Q: The target is an HTH HARE-type domain-containing protein from Exiguobacterium: MRLDLVRKIEFAIRHHGGTATLKEIYDYVEKSFYQLGLDGYKDWKSQVRKHIHMHSSDCDIYRGERDLFYAVEGKGKGIWGLRNKG

The starting binder is a nanobody, numbered sequentially: QVQLVESGGGVVQTGDSLMLSCTVSGHIPNIFAMGWFRQTPRKQREFVAAIFSSDNEAIYGNSVKGRFTVSRDNAKNMVYLRMNSLKPEDTAVYFCAVASDPDDGDDYDYVWSYWGQGTQVTVSS

The two are predicted to dock like this:
């Protein structure tokens, strides 16, 4: 049974108090590597980045569905926060 | 030295199709995505389409979804944009772009670091 990668990224950031570096997100997500189906990708870290950018209105590839993440110090710094810290 | 060169722009009529090509010369390490943006004089640069290196998934801006198709030739470092059902609103300068990580590392986020000079597409009503 596969877990939802986007939700796991949300939990990773929440685990780190509402903002997290990409390394922190990768380390958290990797704990569920096979359950997330990450073994199916040659570059699973790129998949994490793709889904972050697709769910952030700060990003060019945002699709307008769920705006979950924001770029803490601007894009390219690898630091992401939750828009809704919950 | 890295260069991105667009070709295939021109003047067409509403409803026509057009195909743009982008040749990427030189070496770009750690490519995240290759894609297309467009710019008109009165608006911010608009995302058009991109194809991701990790899974070859294509993603489209809402204004072009269903009409445009992005594809790439990984062996030749080329990216293409096939544009169908063109409208006057598609008139713009179209830029090829490549997103990569600035430090060749997985711990940093990608940026759109490489840009072509653009090719004009004009759609007559």

A: Every structure and binding outcome discussed here is a computational prediction, not a measurement.

Q: In the binder's CDR3 loop, Tyr110 rests against target His53 and hydrogen-bonds to it. Tell me if Tyr110His compromises binding.

A: No, predicted binding is intact, and the starting design remains the baseline. Histidine keeps both interactions, so it probably does the same job.

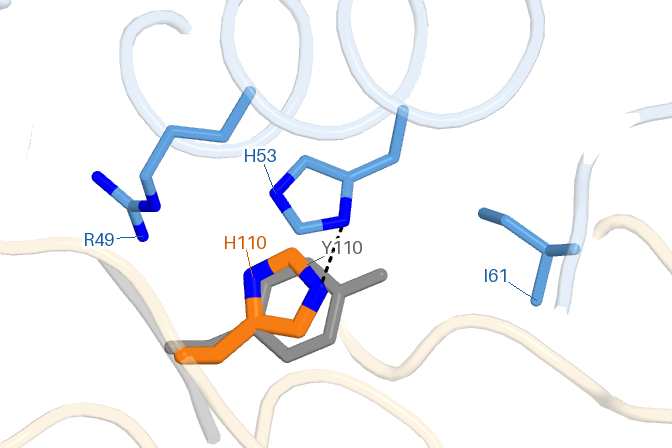
Tyr110His, with the old side chain gray, the new one orange, and target Arg49, His53 and Ile61 blue. Dashes in these pictures mark polar contacts in a single prediction; the text goes by what most predictions agree on, which may be fewer bonds.

Q: Neighbouring Asp109 hydrogen-bonds to target His53 and Trp80 and touches Leu22 and Gly76. Is Asp109Lys worth synthesizing for tighter binding?

A: No, it is predicted to bind worse. No reliable pose emerges, but a long, positive side chain presumably cannot replace a compact hydrogen-bond acceptor.

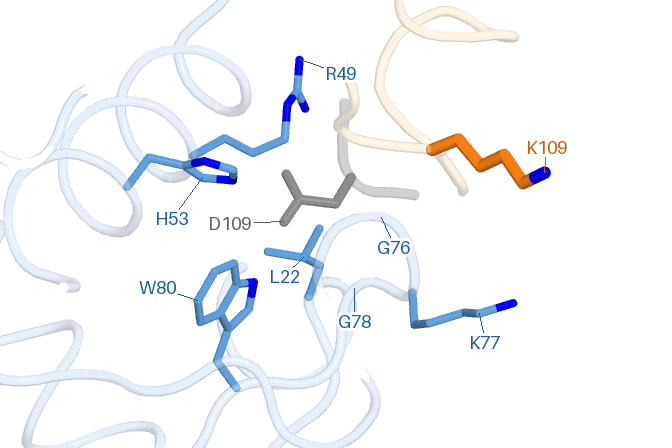
Asp109Lys laid onto the earlier pose, near target Leu22, His53 and Trp80.

Q: Phe32 in CDR1 lies against target Ser46, Arg49 and Lys50. Asp55 in CDR2 hydrogen-bonds to target Gln47 and salt-bridges Lys50. Would Phe32Gln/Asp55Tyr make a stronger or weaker binder?

A: Neither; the prediction is comparable, and the baseline stays. Gln32 hydrogen-bonds to target Arg49, while Tyr55 only grazes the surface. Binder Asp101 loses its salt bridge to Arg49, and other contacts shift, so gains and losses may cancel.

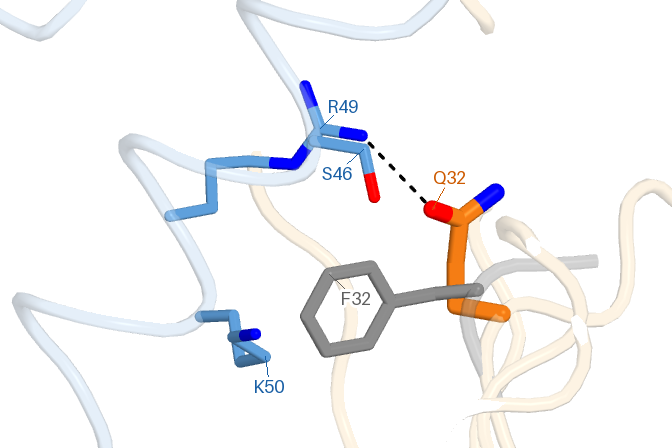
Phe32Gln beside target Ser46, Arg49 and Lys50.

Q: In CDR3, Asp101 pairs with target Arg49, and Asp109 bonds to target His53 and Trp80. What would you anticipate from Asp101Asn/Asp109Ser?

A: A decline in predicted binding, with no dependable pose. Losing negative charge near a basic surface may hurt, though neither swap is isolated.

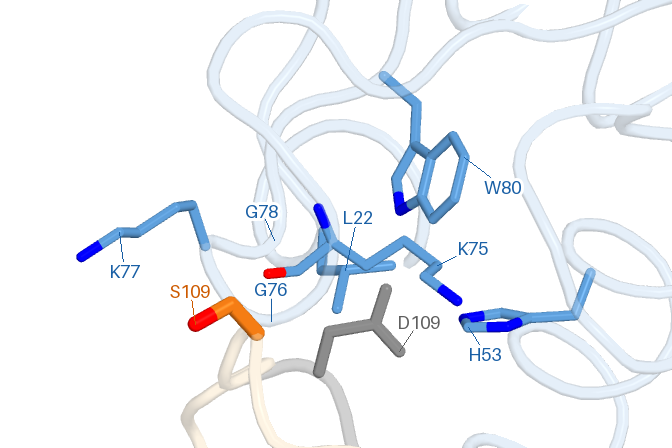
Asp109Ser laid onto the earlier pose, near target His53, Gly76 and Trp80.

Q: Asp109Gly alone removes the side chain linking target His53 and Trp80. Does that favour or disfavour binding?

A: It disfavours modelled binding. The pose is again uncertain, but the result suggests that aspartate itself contributes, although glycine could also loosen the loop.

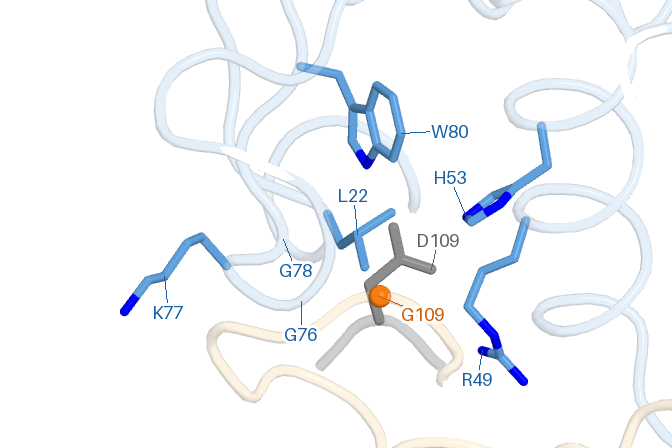
Asp109Gly among target Leu22, His53, Gly76 and Trp80.

Q: CDR3's Asp107 has no stable partner, while Tyr110 bonds to target His53. Tell me if Asp107Glu/Tyr110Lys compromises binding.

A: Yes, predicted binding suffers. Glu107 merely brushes target Lys77 and Gly78, Lys110 hardly reaches target Arg49 and His53, and binder Asp109 loses its His53 hydrogen bond. That disturbance may explain the decline.

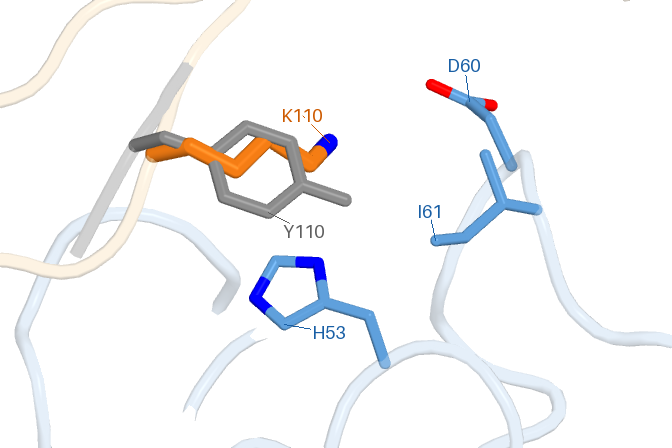
Tyr110Lys near target His53, Asp60 and Ile61.

Q: Binder Phe32 leans on target Ser46, Arg49 and Lys50. Is the Phe32Asp candidate worth making?

A: Yes, likely so: predicted binding improves greatly, and this becomes the baseline. Asp32 hydrogen-bonds to target Ser46 and salt-bridges Arg49, while CDR2 adds packing against target Tyr41 and Gln47. A carboxylate probably suits this polar, positive patch better than a hydrophobic ring.

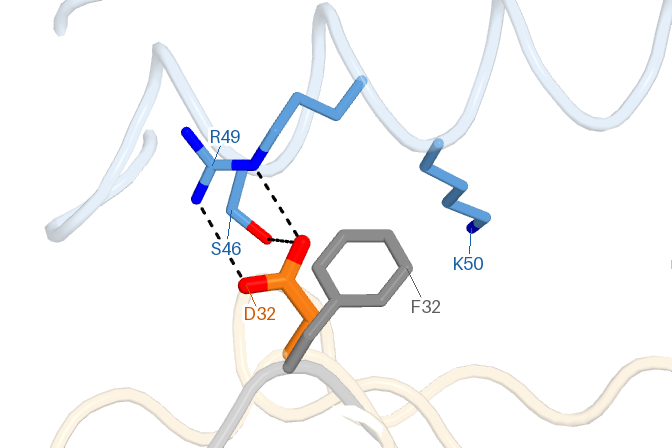
Phe32Asp beside target Ser46, Arg49 and Lys50.

Q: Binder Tyr110 now touches target Arg49 as well as bonding to His53. Would you call Tyr110Asn stronger or weaker?

A: Much weaker, by prediction. Asn110 scarcely meets either residue, and binder Asp32 sits near the like charge of target Asp43. These changes may not account for so large a drop.

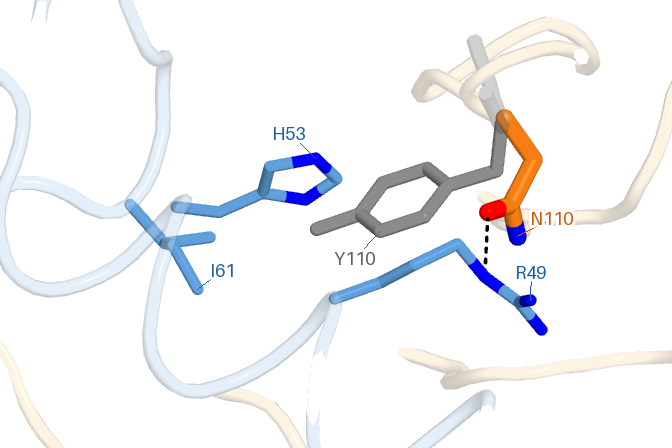
Tyr110Asn near target Arg49, His53 and Ile61.

Q: Phe52 in CDR2 nestles against target Lys50 and Ile61. What would you expect from Phe52Tyr?

A: A decline in computed binding. Tyrosine keeps the same partners, so the contacts offer no clear explanation; its hydroxyl may be awkward to bury.

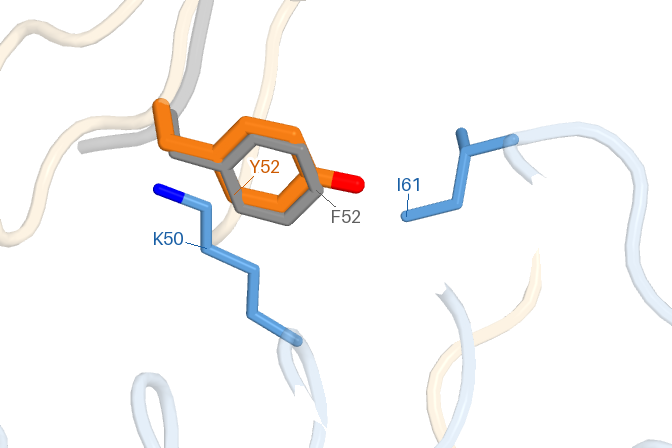
Phe52Tyr beside target Lys50 and Ile61.

Q: CDR3's Asp106 salt-bridges target Lys45 and meets Lys23 through packing and a backbone hydrogen bond. Binder Tyr110 contacts target Arg49 and His53. Comment on whether Asp106Glu/Tyr110Ser favours binding.

A: It does in the prediction, and both swaps join the baseline. Glu106 keeps only the salt bridge, and Ser110 makes little contact. Elsewhere, binder Arg45 pairs with target Asp60, and binder Val111 reaches target Lys75, though some packing is lost. The benefit may come from a resettled interface, and neither swap can be credited alone.

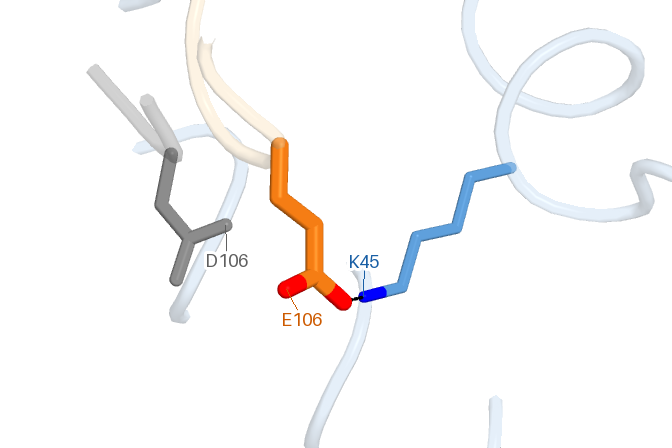
Asp106Glu beside target Lys45, with the old binder laid onto the new pose.

Q: Binder Phe52 touches target Lys50 and Ile61, and binder Asp109 still bonds to target His53 and Trp80. Does Phe52Ile/Asp109Glu compromise binding?

A: Yes, severely, according to the prediction. Ile52 loses target Ile61, while Glu109 keeps the His53 bond but only rests against Trp80. Binder Asp32 also loses its bond to target Ser46. Both swaps preserve chemical character, so shape and reach probably matter.

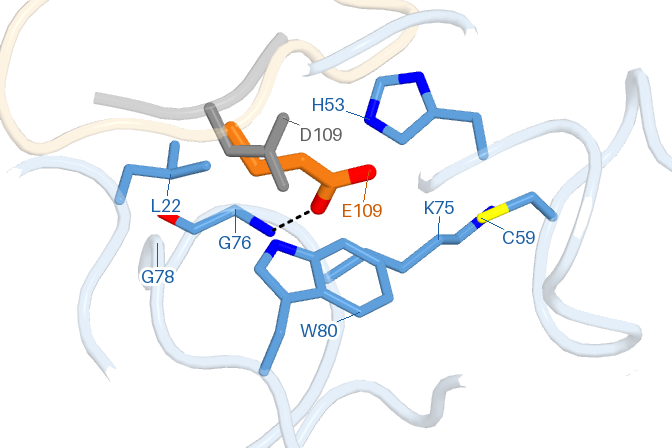
Asp109Glu among target His53, Gly76 and Trp80.

Q: CDR2's Ile59 sits against target Met54, Ile61 and Arg63, while binder Ser110 skims target Arg49 and His53. Is Ile59Arg/Ser110Thr worth synthesizing?

A: No, it is expected to bind far worse. Arg59 gains a salt bridge to target Glu65 but approaches the positive Arg63, and Thr110 hydrogen-bonds to target Arg49. Repulsion, or CDR3's lost packing against target Lys23 and Lys75, may outweigh the new bonds.

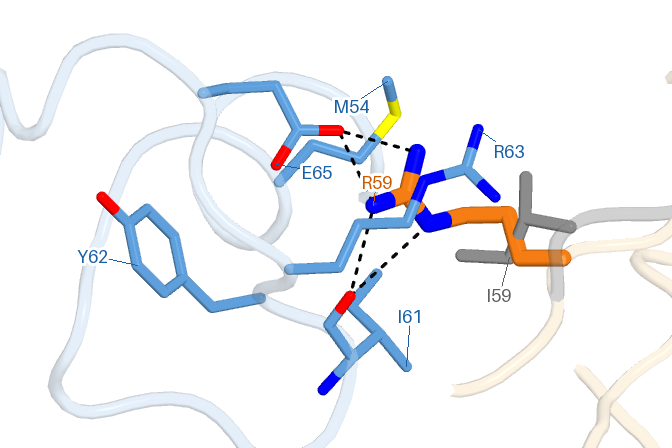
Ile59Arg near target Met54, Ile61, Arg63 and Glu65.

Q: With binder Ser110 only skimming those residues, would Ser110Asn be stronger or weaker?

A: Far weaker in the model. Asn110 settles against target His53 and Cys59, but CDR3 again loses packing against target Lys23 and Lys75. Asparagine may favour a different loop arrangement; size alone cannot explain it, since tyrosine also does better.

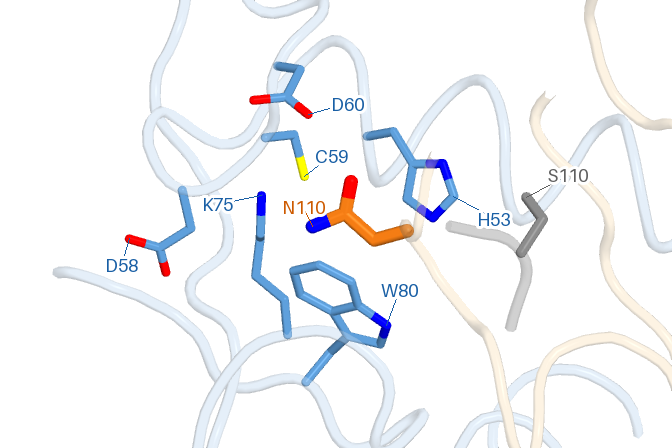
Ser110Asn near target His53, Cys59 and Lys75, with the old binder laid onto the new pose.

Q: Binder Asp55 touches target Tyr41, hydrogen-bonds to Gln47 and salt-bridges Lys50. What do you anticipate from Asp55Ser?

A: A predicted decline. Serine retains only the Gln47 bond, and binder Phe52 slips off target Ile61. The lost charge pairing and packing probably matter, although the earlier Phe32Gln/Asp55Tyr candidate sheds that bridge at no net cost.

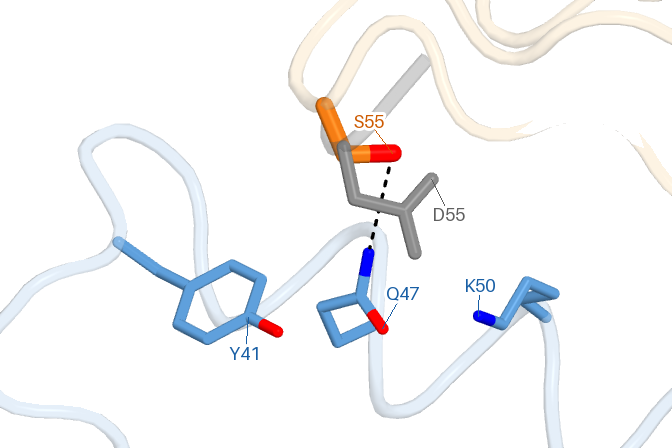
Asp55Ser beside target Tyr41, Gln47 and Lys50.

Q: Like Asp55, binder Ser54 hydrogen-bonds to target Gln47. Does Ser54Pro/Asp55Ile favour or disfavour binding?

A: It disfavours predicted binding. Pro54 lies against target Asp43, and Ile55 makes only glancing contact. Neither side chain can hydrogen-bond, which likely suits this polar patch poorly.

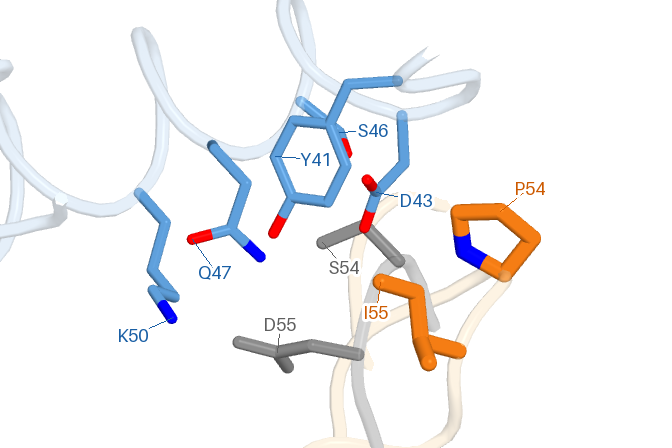
Ser54Pro/Asp55Ile near target Tyr41, Asp43, Gln47 and Lys50.

Q: CDR2's Asp55 and Glu57 both salt-bridge target Lys50. Tell me if Asp55Asn/Glu57Ser compromises binding.

A: Yes, computed binding weakens. Asn55 keeps only its contact with target Tyr41, and Ser57 hydrogen-bonds to Lys50. A neutral bond seems a poor substitute for the charge pairs.

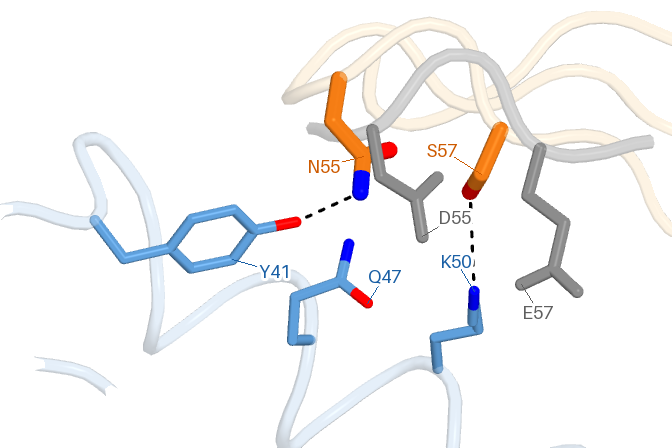
Asp55Asn/Glu57Ser beside target Tyr41, Gln47 and Lys50.

Q: In this baseline, binder Asp101 has no lasting contact, and binder Asp107 touches target Lys23. Is Asp101Arg/Asp107Leu worth making?

A: Yes, likely: predicted binding improves, and this becomes the baseline. Arg101 lies against target Arg49 despite their like charges, and Leu107 just brushes target Leu22, Lys77 and Gly78, which hardly explains the gain. It may be indirect, as binder Asp109 adds packing against target Arg49 and a backbone bond to Gly76, while binder Ser54 replaces Asp32 in bonding to target Ser46.

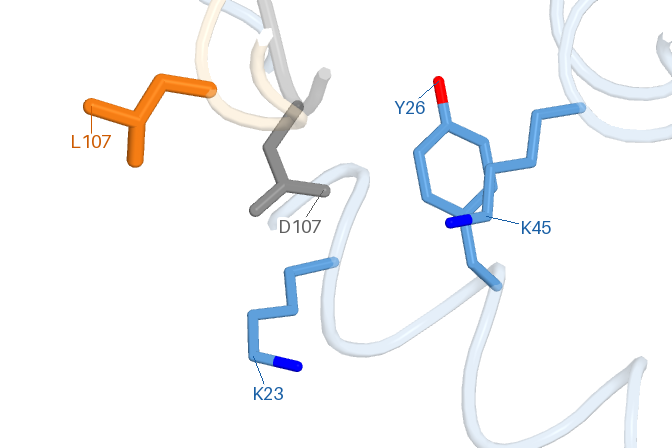
Asp107Leu with target Lys23, Tyr26 and Lys45.

Q: Which candidate is best overall?

A: The one carrying Phe32Asp/Asp101Arg/Asp106Glu/Asp107Leu/Tyr110Ser, which has a confidently modelled interface and is predicted to bind far better than the start: QVQLVESGGGVVQTGDSLMLSCTVSGHIPNIDAMGWFRQTPRKQREFVAAIFSSDNEAIYGNSVKGRFTVSRDNAKNMVYLRMNSLKPEDTAVYFCAVASRPDDGELYDSVWSYWGQGTQVTVSS

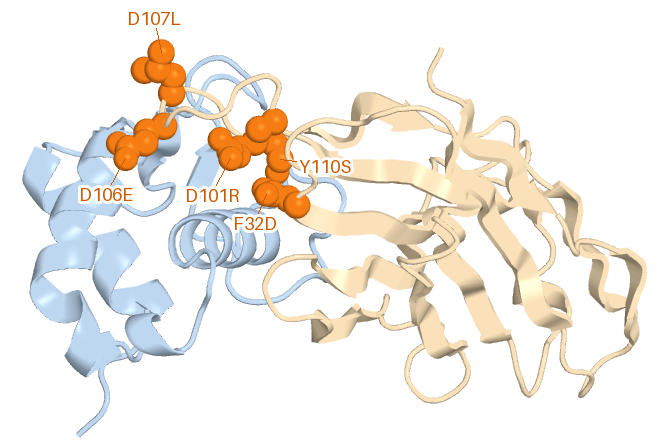
The final complex, with the target pale blue, the binder pale orange and the changed side chains as orange spheres.

Q: What does this target want from a binder?

A: The predictions favour acids facing its basic residues: Asp32 at target Arg49, the clearest single gain, Asp55 and Glu57 at target Lys50, and Glu106 at target Lys45. They also favour Asp109 bonding to target His53 and Trp80; every candidate replacing it fares worse.

Hydrophobic binder residues supply the packing, with Phe37, Phe47, Phe52, Ile59 and Trp112 gathered around target Asp60, Ile61 and Arg63. Binder position 110 accepts tyrosine, histidine or, alongside Glu106, serine.

The predictions argue against asparagine at 110, tyrosine at 52 and stripping CDR2 of its polar partners at 54, 55 and 57. Arginine at 59 and lysine or threonine at 110 are also suspect, though each appears only in a paired swap.